The target is a thioredoxin family protein from Thermodesulfobacteriota, possibly a single domain of it. The site spans a helix, the following loop and a strand, and the binder is a nanobody of 122 residues. All structures here were computed, and every gain or loss in binding is a prediction rather than a measurement.

Target sequence: MKIEVLGSGCKKCEELYENTKTALFELQKDIILEKISDVNYIAKMGVFMTPALVINGNVVSVGKSLSKDEIKTKILEYSKNE

Starting nanobody: QVQLVESGGGLVQAGGSLRLSCAASGLTISRNIMGWFRQAPGKEREFVAAITSSGGTNYADSVKGRFTISRDNSKNTQYLQMNSLKPEDTAVYYCAALYRRSSGSYDYTTYWGQGTQVTVSS

Modelled complex:
């Protein structure tokens, strides 16, 4: 499973990143969690408002900081037994 | 090299209290998500409590209001205060830290302590 947090330098961006780390810790998941600030990559993913959460290539949230519980739910929802 | 060493486990009667300690070396607890997990015989290891680098805390529903996670950064040690203990709290308790393998990578892994037994008798 690959998880990416898209966005840089904003309060919501940092909150989303930290909440994602917390969610993964609680789920006992050893996965690659990436923090992406490259604006070309972000645009290529079709993201027009940061932060964004991407799970296995799927953009699951745009423009908001999800709580760690919401992120846990998204992780479980988008886990296709991978 | 990262080491997490738990202490403070033991046998206690229901309604009693214990305080677990986890001394860390090879990482700075204030810069990492730290937490506690537990595993009862025949069950999957489960989340108990966490404290983030900013000091935010999270608890499993089964322990909210009874357990308190804290830390002493000067001793590089985290604590789990367990009050109103129930037989259902009987488990091996593990200290855990979310650790970044390298500064140039967002590759995270969980380091685990050896575990300390907590037994709550009815």
């Amino acid at each position: 499973m690959k998880i990416e947090v898209l966005g840089s330098g904003c309060k919501k961006c940092e909150e989303l990143y930290e909440n994602t780390k917390t969610a993964l810790f609680e789920l006992q998941k050893d996965i690659i969690l990436e923090k992406i600030s490259d604006v070309n990559y972000i645009a290529k993913m079709g993201v027009f408002m940061t932060p964004a959460l991407v799970i296995n290539g799927n953009v699951v949230s745009v423009g908001k900081s999800l709580s760690k519980d919401e992120i846990k739910t998204k992780i479980l929802e988008y886990s296709k037994n991978e | 090299q990262v080491q997490l060493v738990e202490s403070g486990g033991g046998l206690v009667q229901a309604g009693g209290s214990l305080r677990l300690s986890c001394a860390a070396s090879g990482l700075t607890i204030s810069r990492n998500i730290m937490g506690w997990f537990r595993q009862a015989p025949g069950k999957e290891r489960e989340f108990v409590a966490a404290i983030t680098s900013s000091g935010g805390t999270n608890y499993a529903d089964s322990v909210k209001g009874r357990f308190t996670i804290s830390r002493d950064n000067s001793k590089n040690t985290q604590y789990l205060q367990m009050n109103s203990l129930k037989p259902e709290d009987t488990a091996v308790y593990y200290c855990a830290a979310l650790y970044r393998r390298s500064s140039g990578s967002y590759d995270y892994t969980t380091y685990w302590g050896q575990g300390t037994q907590v037994t709550v008798s009815s």

Numbering runs sequentially along each chain, without an antibody scheme. At the start, nanobody residues I33, F37, A50, A96 and L98 surrounded the target's F25 on the helix, while CDR3 ran along the target's D30 to K35. Throughout, substituted residues belong to the nanobody and the partners they touch belong to the target.

The first variant carried D107W in CDR3, where the aspartate had only grazed target I32. It came out ahead in the prediction and became the best design so far. The tryptophan packed against I32, although nanobody Y106 lost its packing on target Y17 and K35. A broad ring probably suited the hydrophobic isoleucine better than a small charged group.

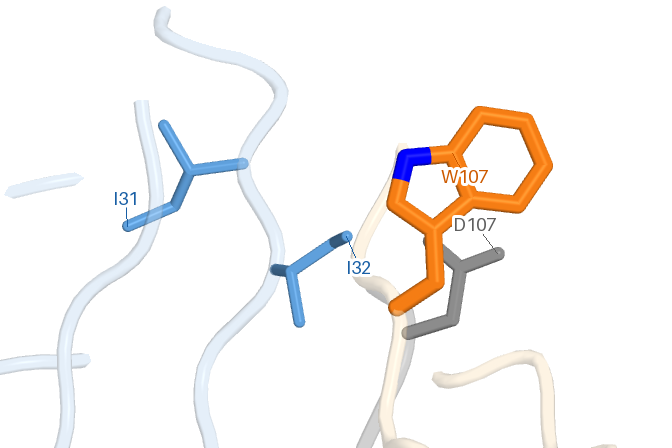
D107W beside target I31 and I32, with the old side chain gray, the new one orange and target residues blue. Dashes in these pictures mark polar contacts in a single prediction; some don't hold up in repeat predictions, and the text doesn't count them.

The next variant paired Y106W with Y108I. Y106 had made a backbone hydrogen bond with target L33. Y108 had made one with I31, while also hydrogen-bonding to Y17 and packing on K21 and L33. The prediction put this variant behind. W106 hardly reached L33, and I108 kept only the I31 bond and L33 packing. Weaker pairing with the strand may have contributed, but the two effects could not be separated.

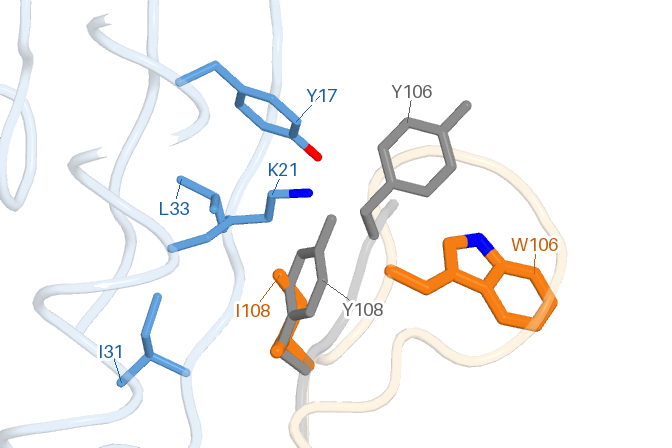
Y106W and Y108I with target Y17, K21, I31 and L33.

N58Y replaced a CDR2 asparagine that rested against target K68. It came out about level in the prediction and was not kept. The tyrosine touched T22 as well as K68, but that extra contact apparently added little.

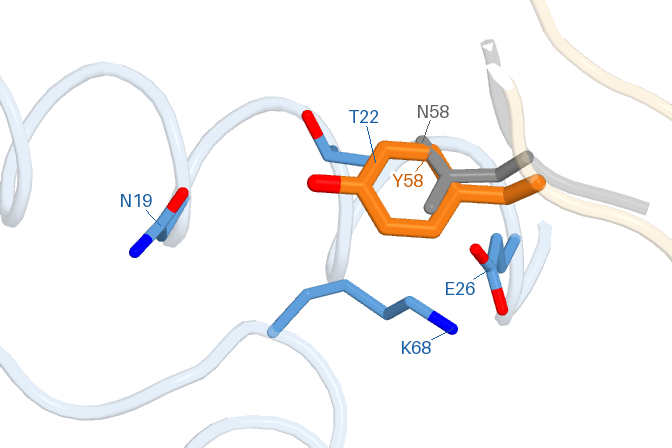
N58Y with target N19, T22, E26 and K68.

G35R, T52S and Y106T were tried together. G35 in CDR1 and T52 in CDR2 had barely met target F25 and T22, respectively, and Y106 had its backbone bond to L33. The variant fell far behind in the prediction, with no reliable bound arrangement. An arginine may have crowded the space beside F25, though any of the three could have been responsible.

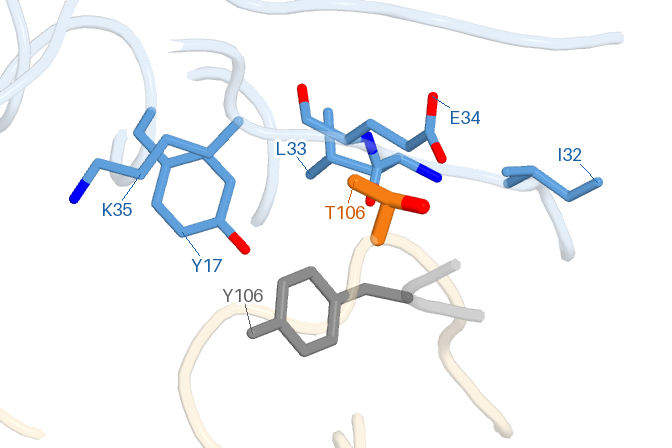
Y106T laid onto the earlier design's pose, near target Y17 and I32 to K35.

Y106N then changed that L33-bonded tyrosine alone. The prediction had it roughly even, and it was set aside. Asparagine preserved the backbone bond and packed on target E34, suggesting that this position did not need an aromatic ring.

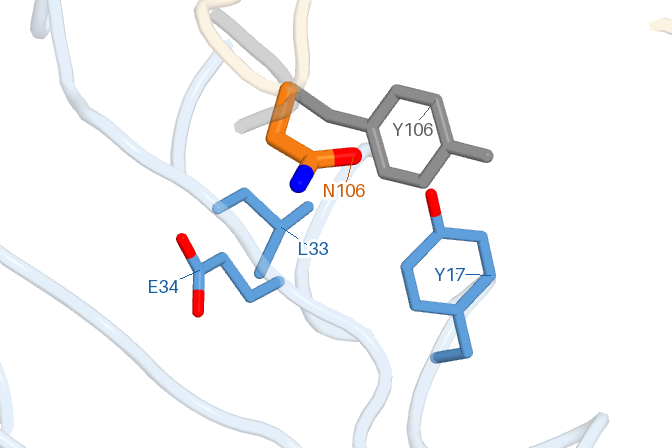
Y106N with target Y17, L33 and E34.

Another variant combined I33V, W107D and Y108F. I33 in CDR1 had packed on target K21, T22 and F25, W107 on I32, and Y108 had engaged Y17, K21, I31 and L33. It came out far behind in the prediction and could not be placed with confidence. Trimming a methyl group, a ring and a hydroxyl at once may have left this design too little grip.

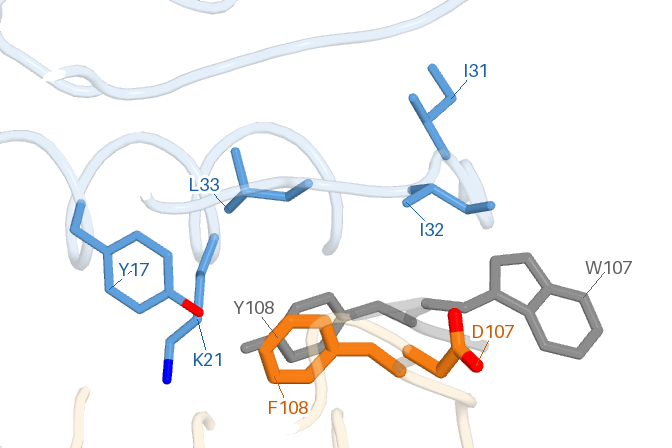
W107D and Y108F with target Y17, K21 and I31 to L33.

G35R was next paired with Y106W, replacing the glycine at the edge of target F25 and the tyrosine bonded to L33. The prediction left it far behind, without a dependable pose. Both variants containing G35R had now lost their pose, which cast suspicion on the arginine without isolating it.

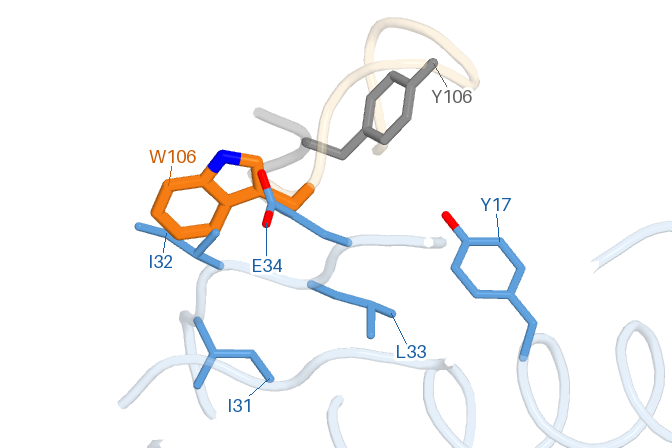
Y106W laid onto the earlier design's pose, near target Y17 and I31 to E34.

Y108Q altered only the tyrosine that contacted target Y17, K21, I31 and L33. This variant came out behind in the prediction. Glutamine still hydrogen-bonded to Y17 but lost the packing and the backbone bond to I31. A polar link to Y17 was apparently no replacement for a hydrophobic side chain seated against the strand.

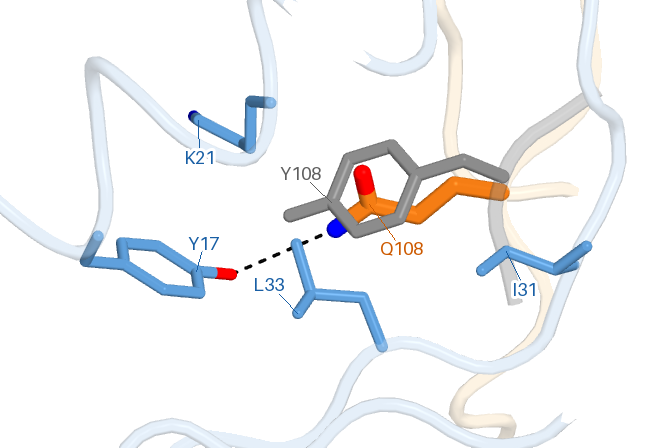
Y108Q with target Y17, K21, I31 and L33.

G35L, A96W and W107Y came together. G35 had skimmed target F25, A96 in CDR3 had packed on it, and W107 had lain against I32. In the prediction the variant trailed by a wide margin, and no convincing complex emerged. The larger side chains at 35 and 96 plausibly filled room that F25 needed.

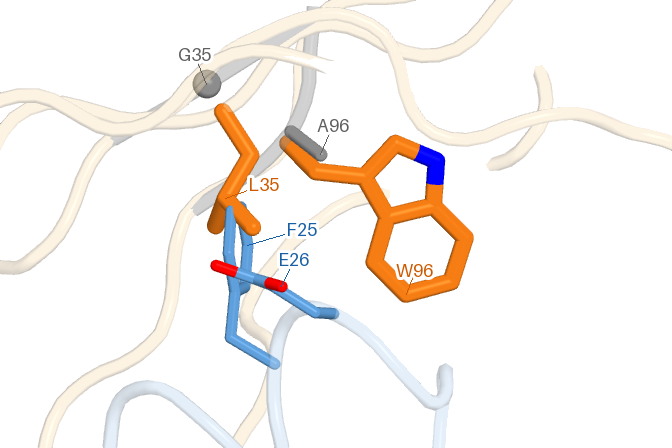
G35L and A96W laid onto the earlier design's pose, beside target F25 and E26.

The following variant carried S53K, L98F and T110N. S53 in CDR2 had scarcely touched target E18, L98 had packed on K21 and F25, and T110 had made a backbone hydrogen bond to D30. It came out far ahead in the prediction and became the best design so far.

F98 added packing on target L24, and N110 packed on F25 and hydrogen-bonded to its backbone, while K53 still barely reached E18. Elsewhere, nanobody R101 formed a salt bridge with target D30, W107 also bonded to D30, and Y108 let go of Y17 and K21. A closer fit around the helix end and loop may explain the gain, but no single substitution could be credited.

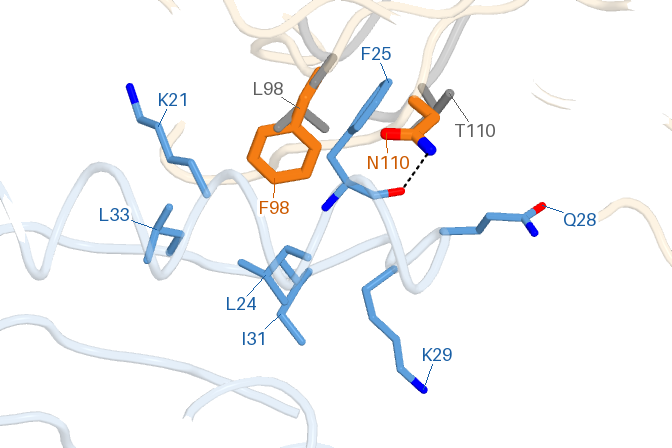
L98F and T110N with target residues including K21, L24, F25 and Q28.

I33G removed the side chain that lay across target K21, T22 and F25. The prediction placed it far behind, with no trustworthy pose. Glycine probably left a gap in the hydrophobic packing against the helix, and may also have loosened CDR1.

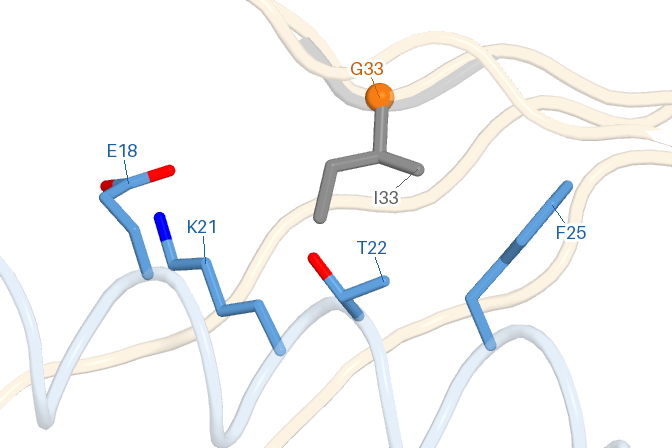
I33G laid onto the earlier design's pose, near target E18, K21, T22 and F25.

I33V, W107D and Y108F were then tried on the updated design. Here I33 packed on target K21, T22 and F25, W107 engaged D30 to I32, and Y108 bonded to I31 and packed on L33. The variant came out about level in the prediction and was not adopted. V33 and F108 kept their predecessors' contacts, D107 touched only I32, and nanobody T109 gained a hydrogen bond to D30. The same trio had earlier cost the pose, so the remodelled interface seemed more forgiving.

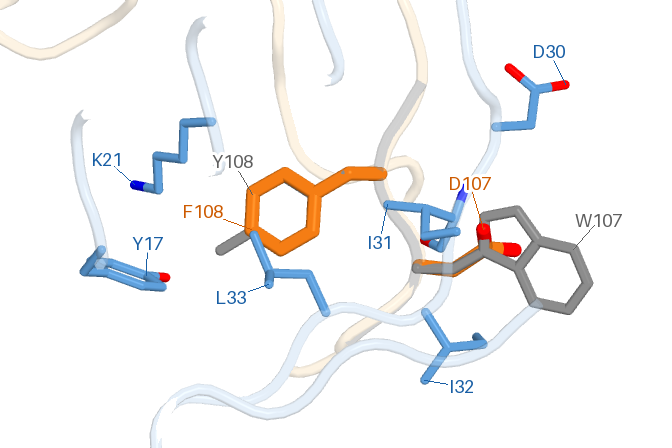
W107D and Y108F with target Y17, K21 and D30 to L33.

G35E and Y108P replaced the glycine bordering target F25 and the tyrosine paired with I31. This variant ended far behind in the prediction, lacking a credible bound structure. Either could have done it: glutamate would put bulk and charge beside a hydrophobic ring, and proline has no backbone NH for strand pairing.

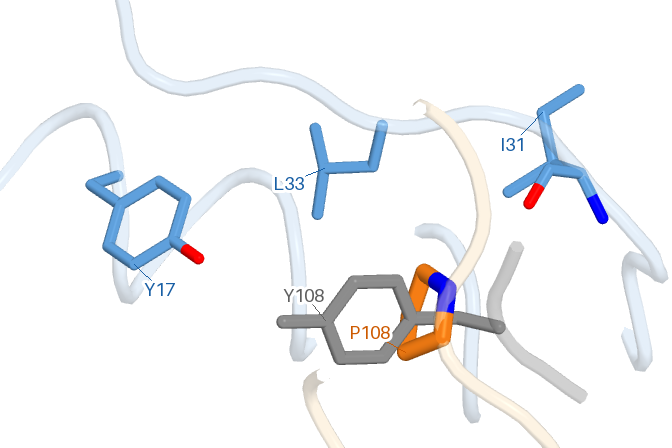
Y108P laid onto the earlier design's pose, near target Y17, I31 and L33.

Y106N was then combined with Y108V. The tyrosines had made backbone bonds with target L33 and I31 and packed on E34 and L33, respectively. The pair came out ahead in the prediction, giving a new best design so far. Both backbone bonds survived, N106 added a hydrogen bond to E34, and V108 added packing on I31. Nanobody R100 gained a hydrogen bond to target Y17, while F98 left L24. The compact side chains may have fitted the strand better, though their shares were unresolved.

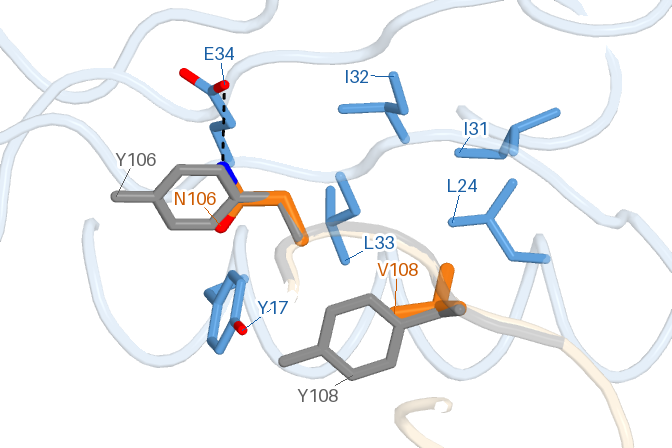
Y106N and Y108V with target Y17, L24 and I31 to E34.

I33R put a long, charged side chain where isoleucine had packed on target K21, T22 and F25. The prediction had it far behind. Arginine kept that packing and gained a salt bridge with E18 and a hydrogen bond to T22, but it sat near the positive K21, and nanobody R100 lost its bond to Y17. Repulsion and the cost of burying a charge probably outweighed the new bonds.

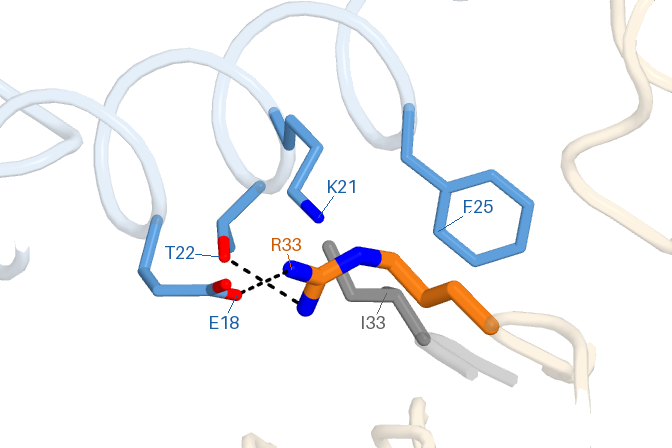
I33R with target E18, K21, T22 and F25.

F98N exchanged the ring resting on target K21 and F25 for a small amide. It came out far behind in the prediction, and its placement was uncertain. Leucine and phenylalanine had both supported a pose, so hydrophobic bulk here was likely important.

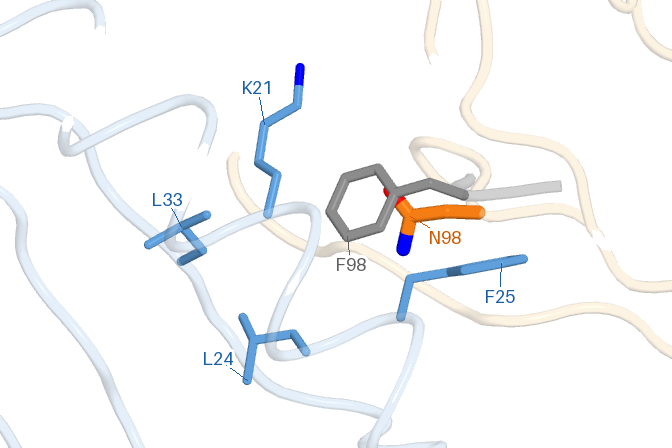
F98N with target K21, L24, F25 and L33.

G35L was tried alone, at the glycine that just brushed target F25. The variant dropped far behind in the prediction, with no well-defined complex. This isolated position 35 and fitted the earlier variants carrying arginine, leucine or glutamate there. Glycine's value probably lay in the space it left.

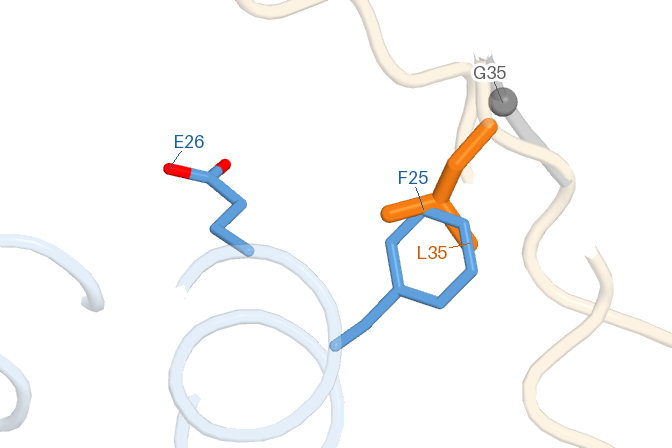
G35L laid onto the earlier design's pose, beside target F25 and E26.

K53S, N106Y and V108F formed another variant. By now K53 made a salt bridge with target E18, N106 bonded to L33 and E34, and V108 bonded to I31 and packed on I31 and L33. It came out behind in the prediction. The backbone bonds held, but the salt bridge became a hydrogen bond, and the E34 bond, the I31 packing and nanobody R100's bond to Y17 disappeared. These losses may have added up, despite F98 regaining target L24.

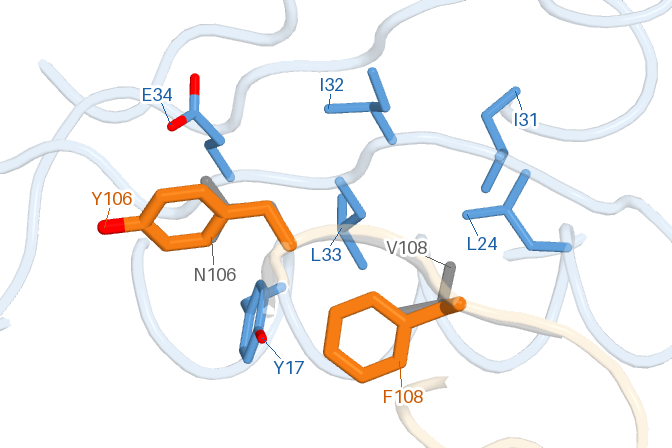
N106Y and V108F with target Y17, L24 and I31 to E34.

A96L and N106V changed the alanine against target F25 and the asparagine bonded to L33 and E34. The prediction put the variant far behind and offered no reliable pose. Leucine may have crowded F25, and valine could not supply the side-chain bond to E34, but neither was tested alone.

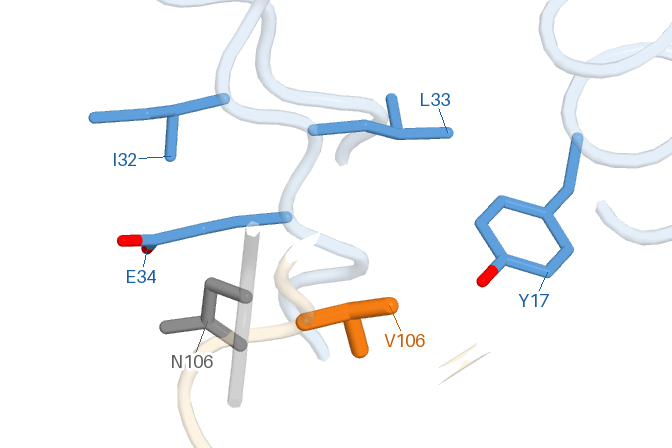
N106V laid onto the earlier design's pose, near target Y17 and I32 to E34.

The best design overall carried S53K, L98F, Y106N, D107W, Y108V and T110N. It came out far ahead of the starting nanobody in the prediction, with a confidently modelled interface.

Final nanobody: QVQLVESGGGLVQAGGSLRLSCAASGLTISRNIMGWFRQAPGKEREFVAAITKSGGTNYADSVKGRFTISRDNSKNTQYLQMNSLKPEDTAVYYCAAFYRRSSGSNWVTNYWGQGTQVTVSS

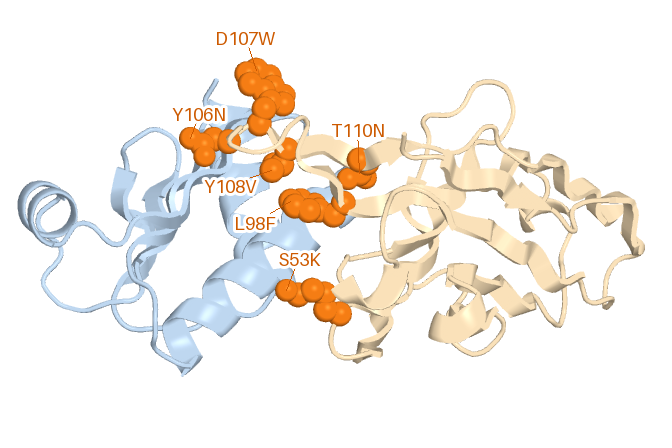
The final complex, with the target pale blue, the nanobody pale orange and side chains that differ from the start as orange spheres.

Against this target, the predictions favor a snug hydrophobic pocket for its F25. On the nanobody, that means isoleucine or perhaps valine at 33, a large nonpolar residue such as phenylalanine at 98, glycine at 35 and probably alanine at 96, with F37, A50 and N110 completing the surroundings. They also favor backbone pairing of nanobody 106 and 108 with target L33 and I31, best seen with asparagine at 106 and valine at 108. Tryptophan at 107 helped early, though it seemed less essential later.

Around this core, the favored design matched nanobody K53 and R101 to the target's acidic E18 and D30, and R100 and R45 to its Y17 and Q28, although none of these pairings was tested alone. The predictions argue against bulk at 35 and probably 96, glycine or arginine at 33, a small polar residue at 98, and substitutions that disrupt pairing with the target's strand.